Engineer: A histidine on a loop just ahead of a helix marks this site, with nonpolar side chains and lysines around it. The target is a predicted GNAT-family N-acyltransferase from Eubacteriales.

Its sequence is: MQIKWLKGTDDLTDAYKIRFKVFVEEQNVPADIEIDDIDGIAHHLVVYQDGIPVGTGRVFEQGGRYYLGRIAVLKEYRKQHIGSLIVKLLLQKAFEWGAEEVHIHAQTSALEFYKKLGFIPYGEPYDEAGIGHISMVAYRKK

The starting minibinder, 88 residues long, is: SRVARQARWLRRQLRRHGFSEHMVDILIAAFRSRSADGDFARDSVQEILDFLVQFGRDILADPASQDDFYPYDDGESLAARIARARRQ

The two are predicted to dock like this:
């Protein structure tokens, strides 16, 4: 297993391959909105198993807040702690940058996963286009 | 190299702490990734081991690490973008 950090200005091909398989092909997200302007300012993490890119996520600052996002693991590599690894490494990176709290906008299908990682839901949940969403926050441990 | 020697020693110690080969691979990958960023430059190899043992125990103690992981979007969702576009 190898882990690679990429700046938003680096070659993001391996992160995009995972995101397209998971978000576009599996979840039917329109391909033209999967890549956004945040990719250029974010730091990206890619996890490799036997040279194959299998998991990714990004961390960025916007409006004075730190966010995680685009966290994806290929279906065949799920239930192997890779999702938990990605989230914990992204959190550590944000905390090393001085973040006191890190935010996510989670689909409700991922709510229990993030709660178990120590994220706390806040604000009102909402449904849009049949997809539920909730904001969540994790705090730096002292 | 120093990092390679540290990784071989750390792998042996992580096995002695009862981690599976899969978890050892995860923890060594985390170690190598952070070492490439200049992390651990001032830490002894024992301090690095203590960190990795705790990190691995936290992953395994976390109930979510065994769950099906479904992806999510961190930024403005597709639905929120559609809603904002409709208001404009």
């Amino acid at each position: 297993m190898q882990i690679k950090w990429l700046k938003g200005t680096d070659d993001l091909t391996d992160a995009y391959k995972i995101r397209f398989k998971v978000f576009v092909e599996e979840q039917n997200v329109p391909a033209d909105i999967e890549i956004d302007d945040i990719d250029g300012i974010a730091h990206h993490l890619v996890v490799y198993q036997d040279g194959i890119p299998v998991g990714t996520g990004r961390v960025f600052e916007q409006g004075g807040r730190y966010y995680l996002g685009r966290i994806a693991v290929l279906k065949e590599y799920r239930k192997q702690h890779i999702g938990s690894l990605i989230v914990k490494l992204l959190l550590q990176k944000a905390f090393e940058w001085g973040a006191e709290e890190v935010h996510i906008h989670a689909q409700t299908s991922a709510l229990e996963f993030y709660k178990k990682l120590g994220f706390i839901p806040y604000g009102e949940p909402y449904d849009e286009a049949g997809i539920g969403h909730i904001s969540m926050v994790a705090y730096r441990k002292k | 190299s120093r990092v390679a020697r540290q990784a071989r020693w750390l792998r042996r110690q992580l096995r002695r702490h009862g981690f599976s080969e899969h978890m050892v691979d995860i923890l060594i990958a985390a170690f190598r990734s952070r070492s490439a960023d200049g992390d651990f430059a001032r830490d002894s190899v024992q301090e690095i081991l203590d960190f990795l043992v705790q990190f691995g125990r936290d992953i395994l103690a976390d109930p979510a690490s065994q769950d099906d992981f479904y992806p999510y979007d961190d930024g403005e969702s597709l639905a929120a973008r559609i809603a904002r576009a409709r208001r404009q």

How do they meet?

Analyst: The structures and binding effects here are all inferred by computation, not observed. That histidine is target H81. Binder helices 2 and 3 cover it and the nearby M1, I3, L85 and L89. A long binder loop then passes target F113, K116 and L117, and helix 4 reaches target I33. Each design is compared with the incumbent, the best so far.

Engineer: What does S65->A do in the long loop?

Analyst: Computed binding holds level, so the start remains the incumbent. Serine hydrogen-bonds to target H81, while alanine only grazes K79 and F113. Those hydrogen bonds appear dispensable.

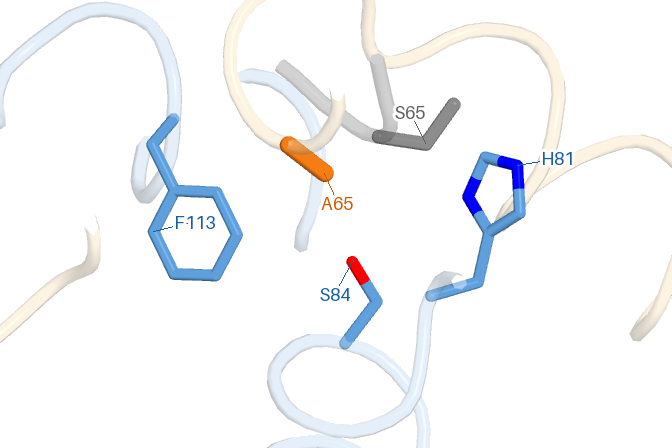
S65->A near target H81, S84 and F113, with the old side chain gray, the new one orange and target residues blue. These views use one predicted model apiece and draw its polar contacts as dashes; the discussion ignores those that don't recur across predictions.

Engineer: And D39->L, in the loop after helix 2?

Analyst: Computed binding goes up. Aspartate holds a negative charge near target E96, also negative, whereas leucine rests against that residue uncharged. Relief of repulsion is the likely benefit. The incumbent now carries L39.

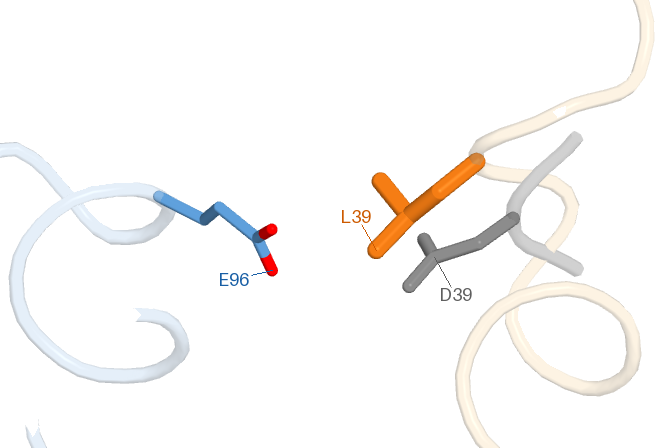
D39->L beside target E96.

Engineer: What about D62->E with S65->R, both in the long loop?

Analyst: Computed binding is about the same, and neither is kept. Glutamate retains the contact with target K116 and adds a hydrogen bond to S84. Arginine gives up serine's bond to target H81 and finds no lasting partner. The effects could be small or could cancel.

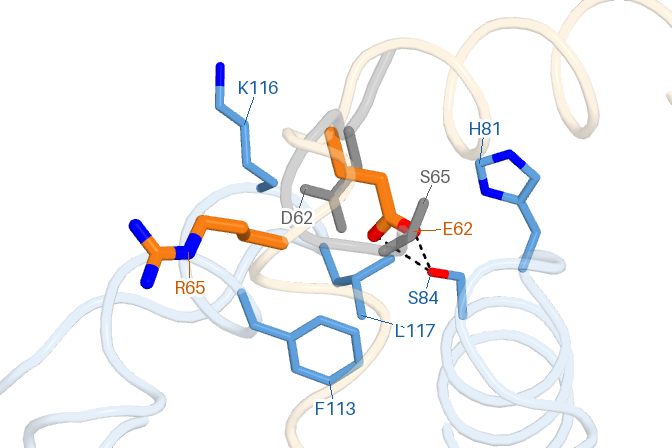
D62->E and S65->R with target H81, S84 and K116.

Engineer: Take M23->H in helix 2 with Y72->F in the long loop.

Analyst: Computed binding goes down, so both are dropped. Methionine lies against target H81 and tyrosine against target H105, but their replacements hardly reach those partners. Losing either the flexible nonpolar chain or the hydroxyl could be responsible.

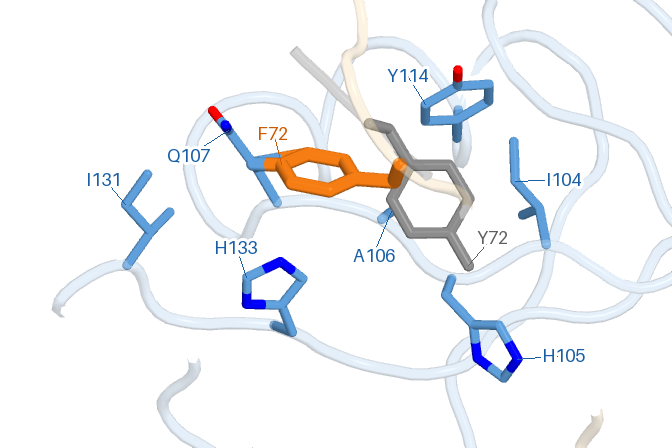
Y72->F with target I104, H105, A106 and Q107.

Engineer: How about M23->R with F55->Y in helix 3?

Analyst: Computed binding goes down sharply, and the incumbent stands. The binder can't be placed reliably, so the new contacts are unknown. In the incumbent, F55 nestles among target L85, K88, L89 and Q92, and M23 meets target H81. A hydroxyl in that largely greasy patch may be costly, as may a charge beside the histidine, but this design can't separate them.

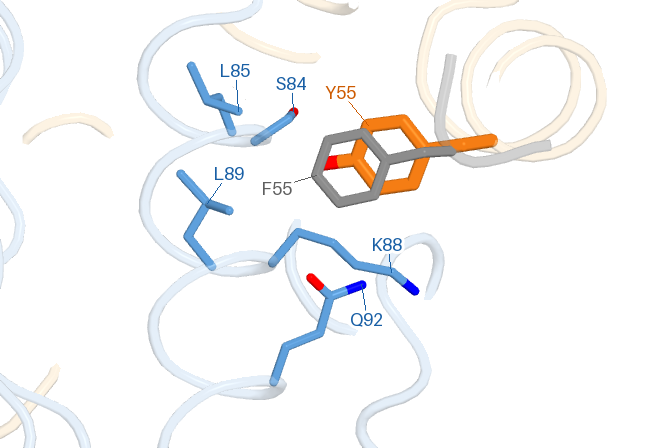
F55->Y with target L85, K88, L89 and Q92.

Engineer: What comes of A30->V in helix 2 with Y70->S in the long loop?

Analyst: Computed binding goes up, and both join the incumbent. Valine reaches target L89, which alanine only skims. Serine gives up tyrosine's contacts, including target I71, V73 and F113, and just brushes R78. Better filling beside the leucine is plausible, but neither swap can be credited alone.

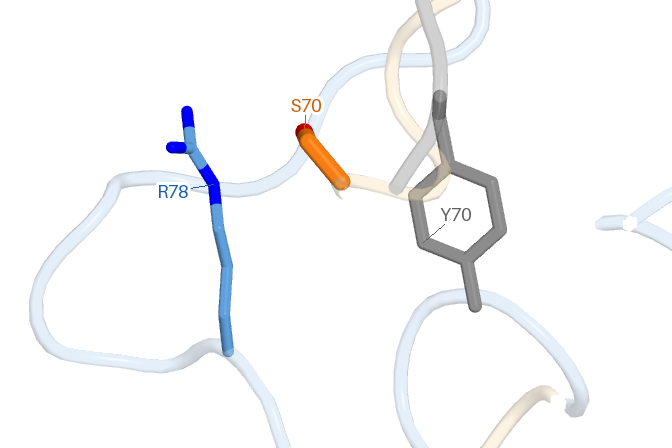
Y70->S near target R78.

Engineer: And I82->V, in the binder's helix 4?

Analyst: There's no real change in computed binding, so isoleucine stays. Valine, a carbon shorter, loses most of the contact with target I33, which suggests that contact contributes little.

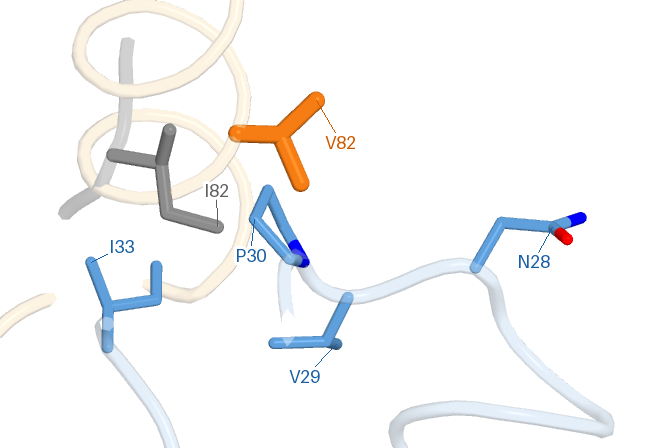
Binder I82->V with target V29, P30 and I33.

Engineer: What about L78->Q in the same helix?

Analyst: Computed binding stays level. Leucine only grazes target V29, while glutamine lies against target E128 with a hydrogen bond involving backbone. That bond may merely replace one to water. The incumbent keeps leucine.

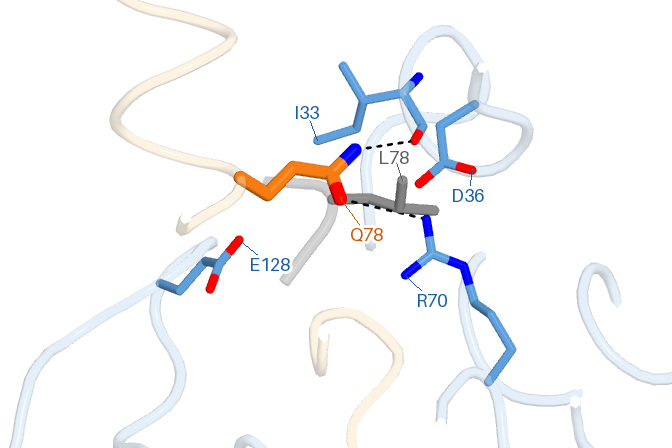
L78->Q with target I33, R70 and E128.

Engineer: How does A29->N in helix 2 fare?

Analyst: Computed binding goes down steeply, leaving no trustworthy placement of the binder. Alanine fits against target M1 and I3, where a larger, polar amide probably lacks both room and partners. Alanine stays.

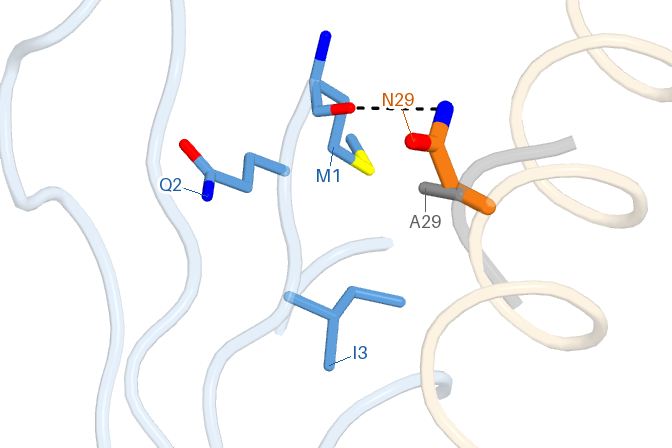
A29->N with target M1, Q2 and I3.

Engineer: And I26->N, a turn earlier?

Analyst: Computed binding goes down, so isoleucine is retained. It spans target M1 and L85, whereas asparagine keeps only M1. The likely cost is the loss of nonpolar cover over that leucine.

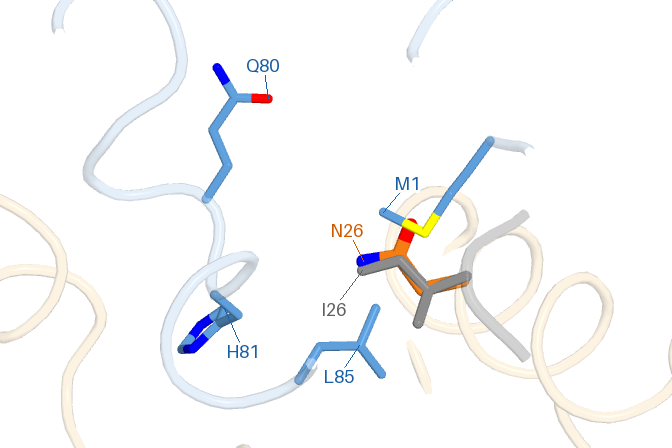
I26->N with target M1, H81 and L85.

Engineer: What does S65->K do in the long loop?

Analyst: It leaves computed binding about where it is, and isn't adopted. Serine touches target H81 in this incumbent, while lysine, like arginine before it, settles on nothing.

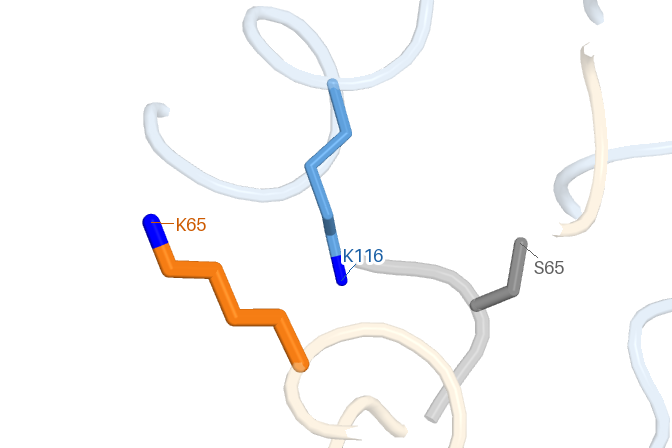
S65->K near target K116.

Engineer: And S65->Q?

Analyst: Computed binding is again unchanged, as is the incumbent. Glutamine turns serine's touch on target H81 into a hydrogen bond. Since making or losing that contact has little effect, this position seems permissive.

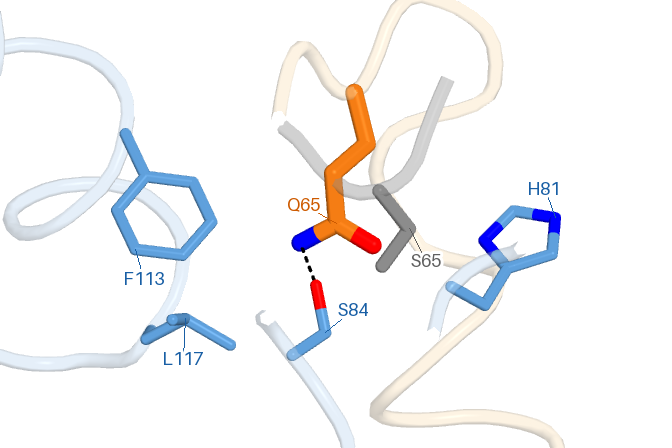
S65->Q with target H81, S84 and F113.

Engineer: What about D67->N, further along the loop?

Analyst: Computed binding holds steady, and aspartate stays. Its salt bridge to target K116 disappears with the neutral amide, which only brushes K79 and F113. The bridge may be worth little, or one appearing between binder D58 and target K88 may compensate.

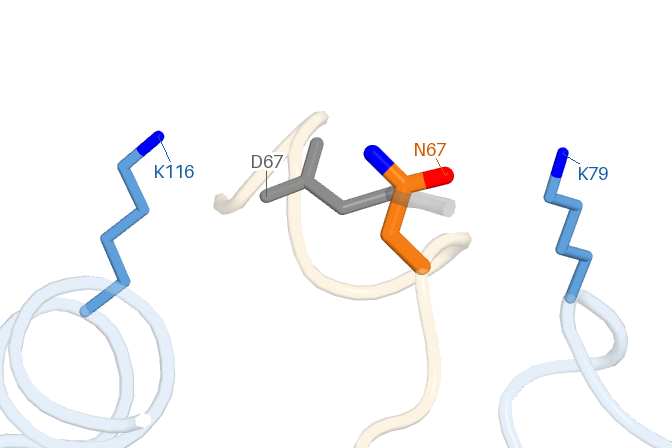
D67->N with target K79 and K116.

Engineer: How does H22->V in helix 2 come out?

Analyst: Computed binding goes down a long way. Histidine leans on target Q80 and hydrogen-bonds to its backbone. Valine's short side chain can't form that bond and scarcely reaches Q80, so the design probably loses an anchor. The incumbent keeps H22.

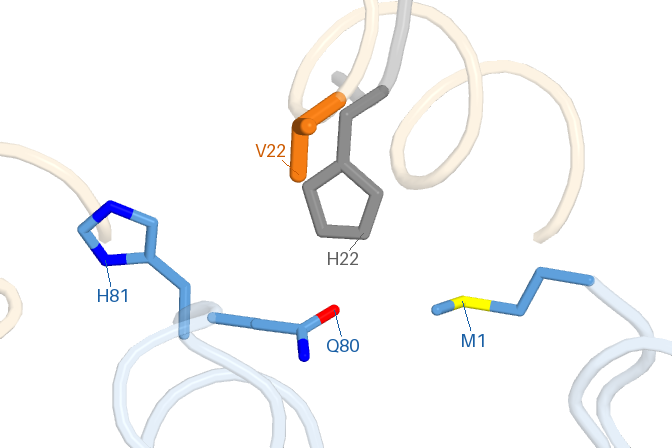
H22->V with target M1, Q80 and H81.

Engineer: And D62->V in the long loop?

Analyst: Computed binding goes up, making this design the incumbent. Aspartate hydrogen-bonds to target S84 and touches L117. Valine sits against target F113, K116 and L117, and its backbone hydrogen-bonds to H81. This patch seems to prefer a nonpolar group, which fits the lack of gain from the earlier pair containing glutamate. Neighbouring contacts also shift and may contribute.

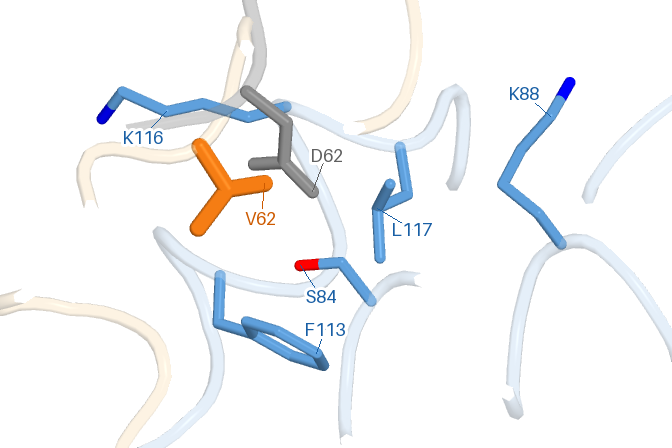
D62->V with target S84, F113, K116 and L117.

Engineer: What does S33->A do in helix 2?

Analyst: Computed binding doesn't move appreciably, so serine stays. Both side chains rest on target I3, and the hydroxyl appears unnecessary.

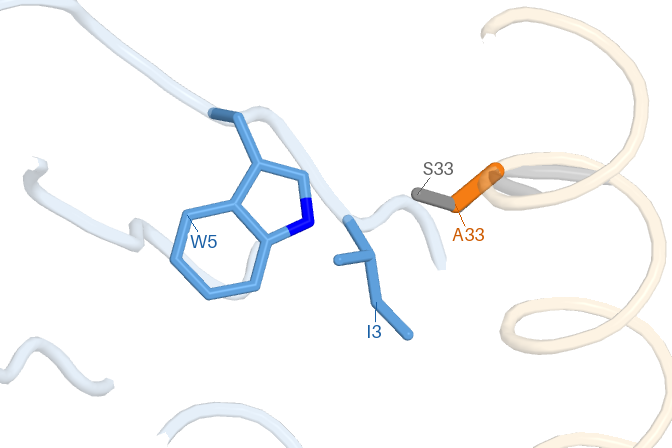
S33->A with target I3 and W5.

Engineer: Take Q66->E with Y72->D, both in the long loop.

Analyst: The pair leaves computed binding level and isn't carried forward. Glutamate converts a hydrogen bond with target K116 into a salt bridge, while aspartate largely gives up tyrosine's contacts with target F23 and V29. A gain could be masking a loss, or both could be minor.

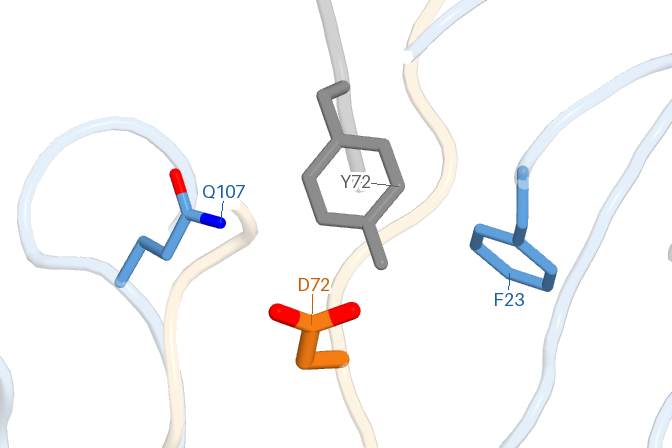
Y72->D with target F23 and Q107.

Engineer: And Y72->E alone?

Analyst: Computed binding is about the same, so tyrosine remains. Glutamate leaves target F23 and V29 and only skims Q27 and Q107. With no other swap to compensate, the ring looks dispensable here. That points toward M23->H as the cause of the earlier drop with Y72->F, though the incumbent differs and phenylalanine is never tried alone.

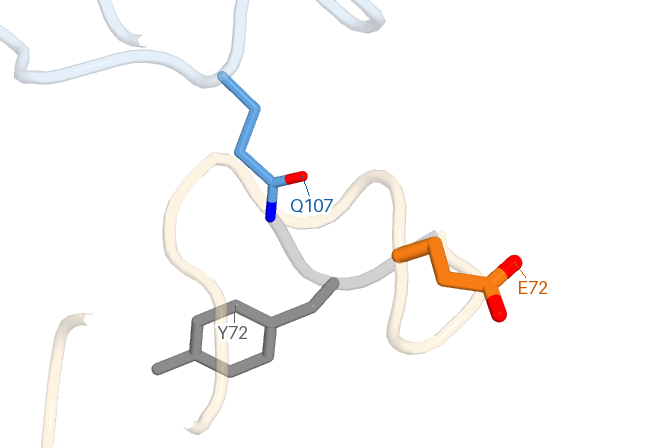
Y72->E near target Q107.

Engineer: Which design is best overall?

Analyst: The one carrying D39->L, A30->V, Y70->S and D62->V. Its computed binding is far above the start's, and its interface is predicted with confidence.

Its sequence is: SRVARQARWLRRQLRRHGFSEHMVDILIAVFRSRSADGLFARDSVQEILDFLVQFGRDILAVPASQDDFSPYDDGESLAARIARARRQ

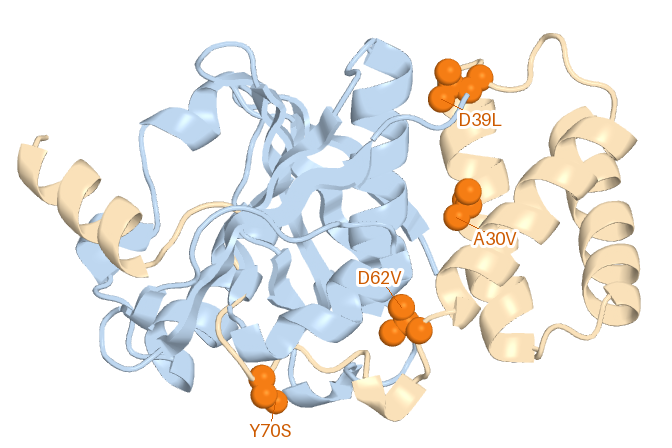
The whole final complex, with the target pale blue, the binder pale orange and side chains that differ from the start as orange spheres.

Engineer: So what does this target want from a binder?

Analyst: The predictions favor a close nonpolar fit with a polar anchor at its edge. On binder helix 2, that means H22 bonding to the backbone of target Q80, hydrophobic I26 across target M1 and L85, and small A29 against target M1 and I3. They also favor designs with M23 on target H81, and V30 and F55 around target L89, although that evidence comes only from paired swaps.

In the binder's loops, they favor a compact nonpolar side chain at 62, facing target F113 and L117, and leucine over aspartate at 39, near target E96. Binder positions 33, 65, 67, 78 and 82 tolerate the swaps tried, and 72 accepts an acidic residue.

The swaps to avoid are those that put asparagine at 26 or 29 or valine at 22, and more polar replacements at 23 and 55 are suspect. An added hydrogen bond or salt bridge around the rim is, by itself, a poor reason to expect computed binding to go up.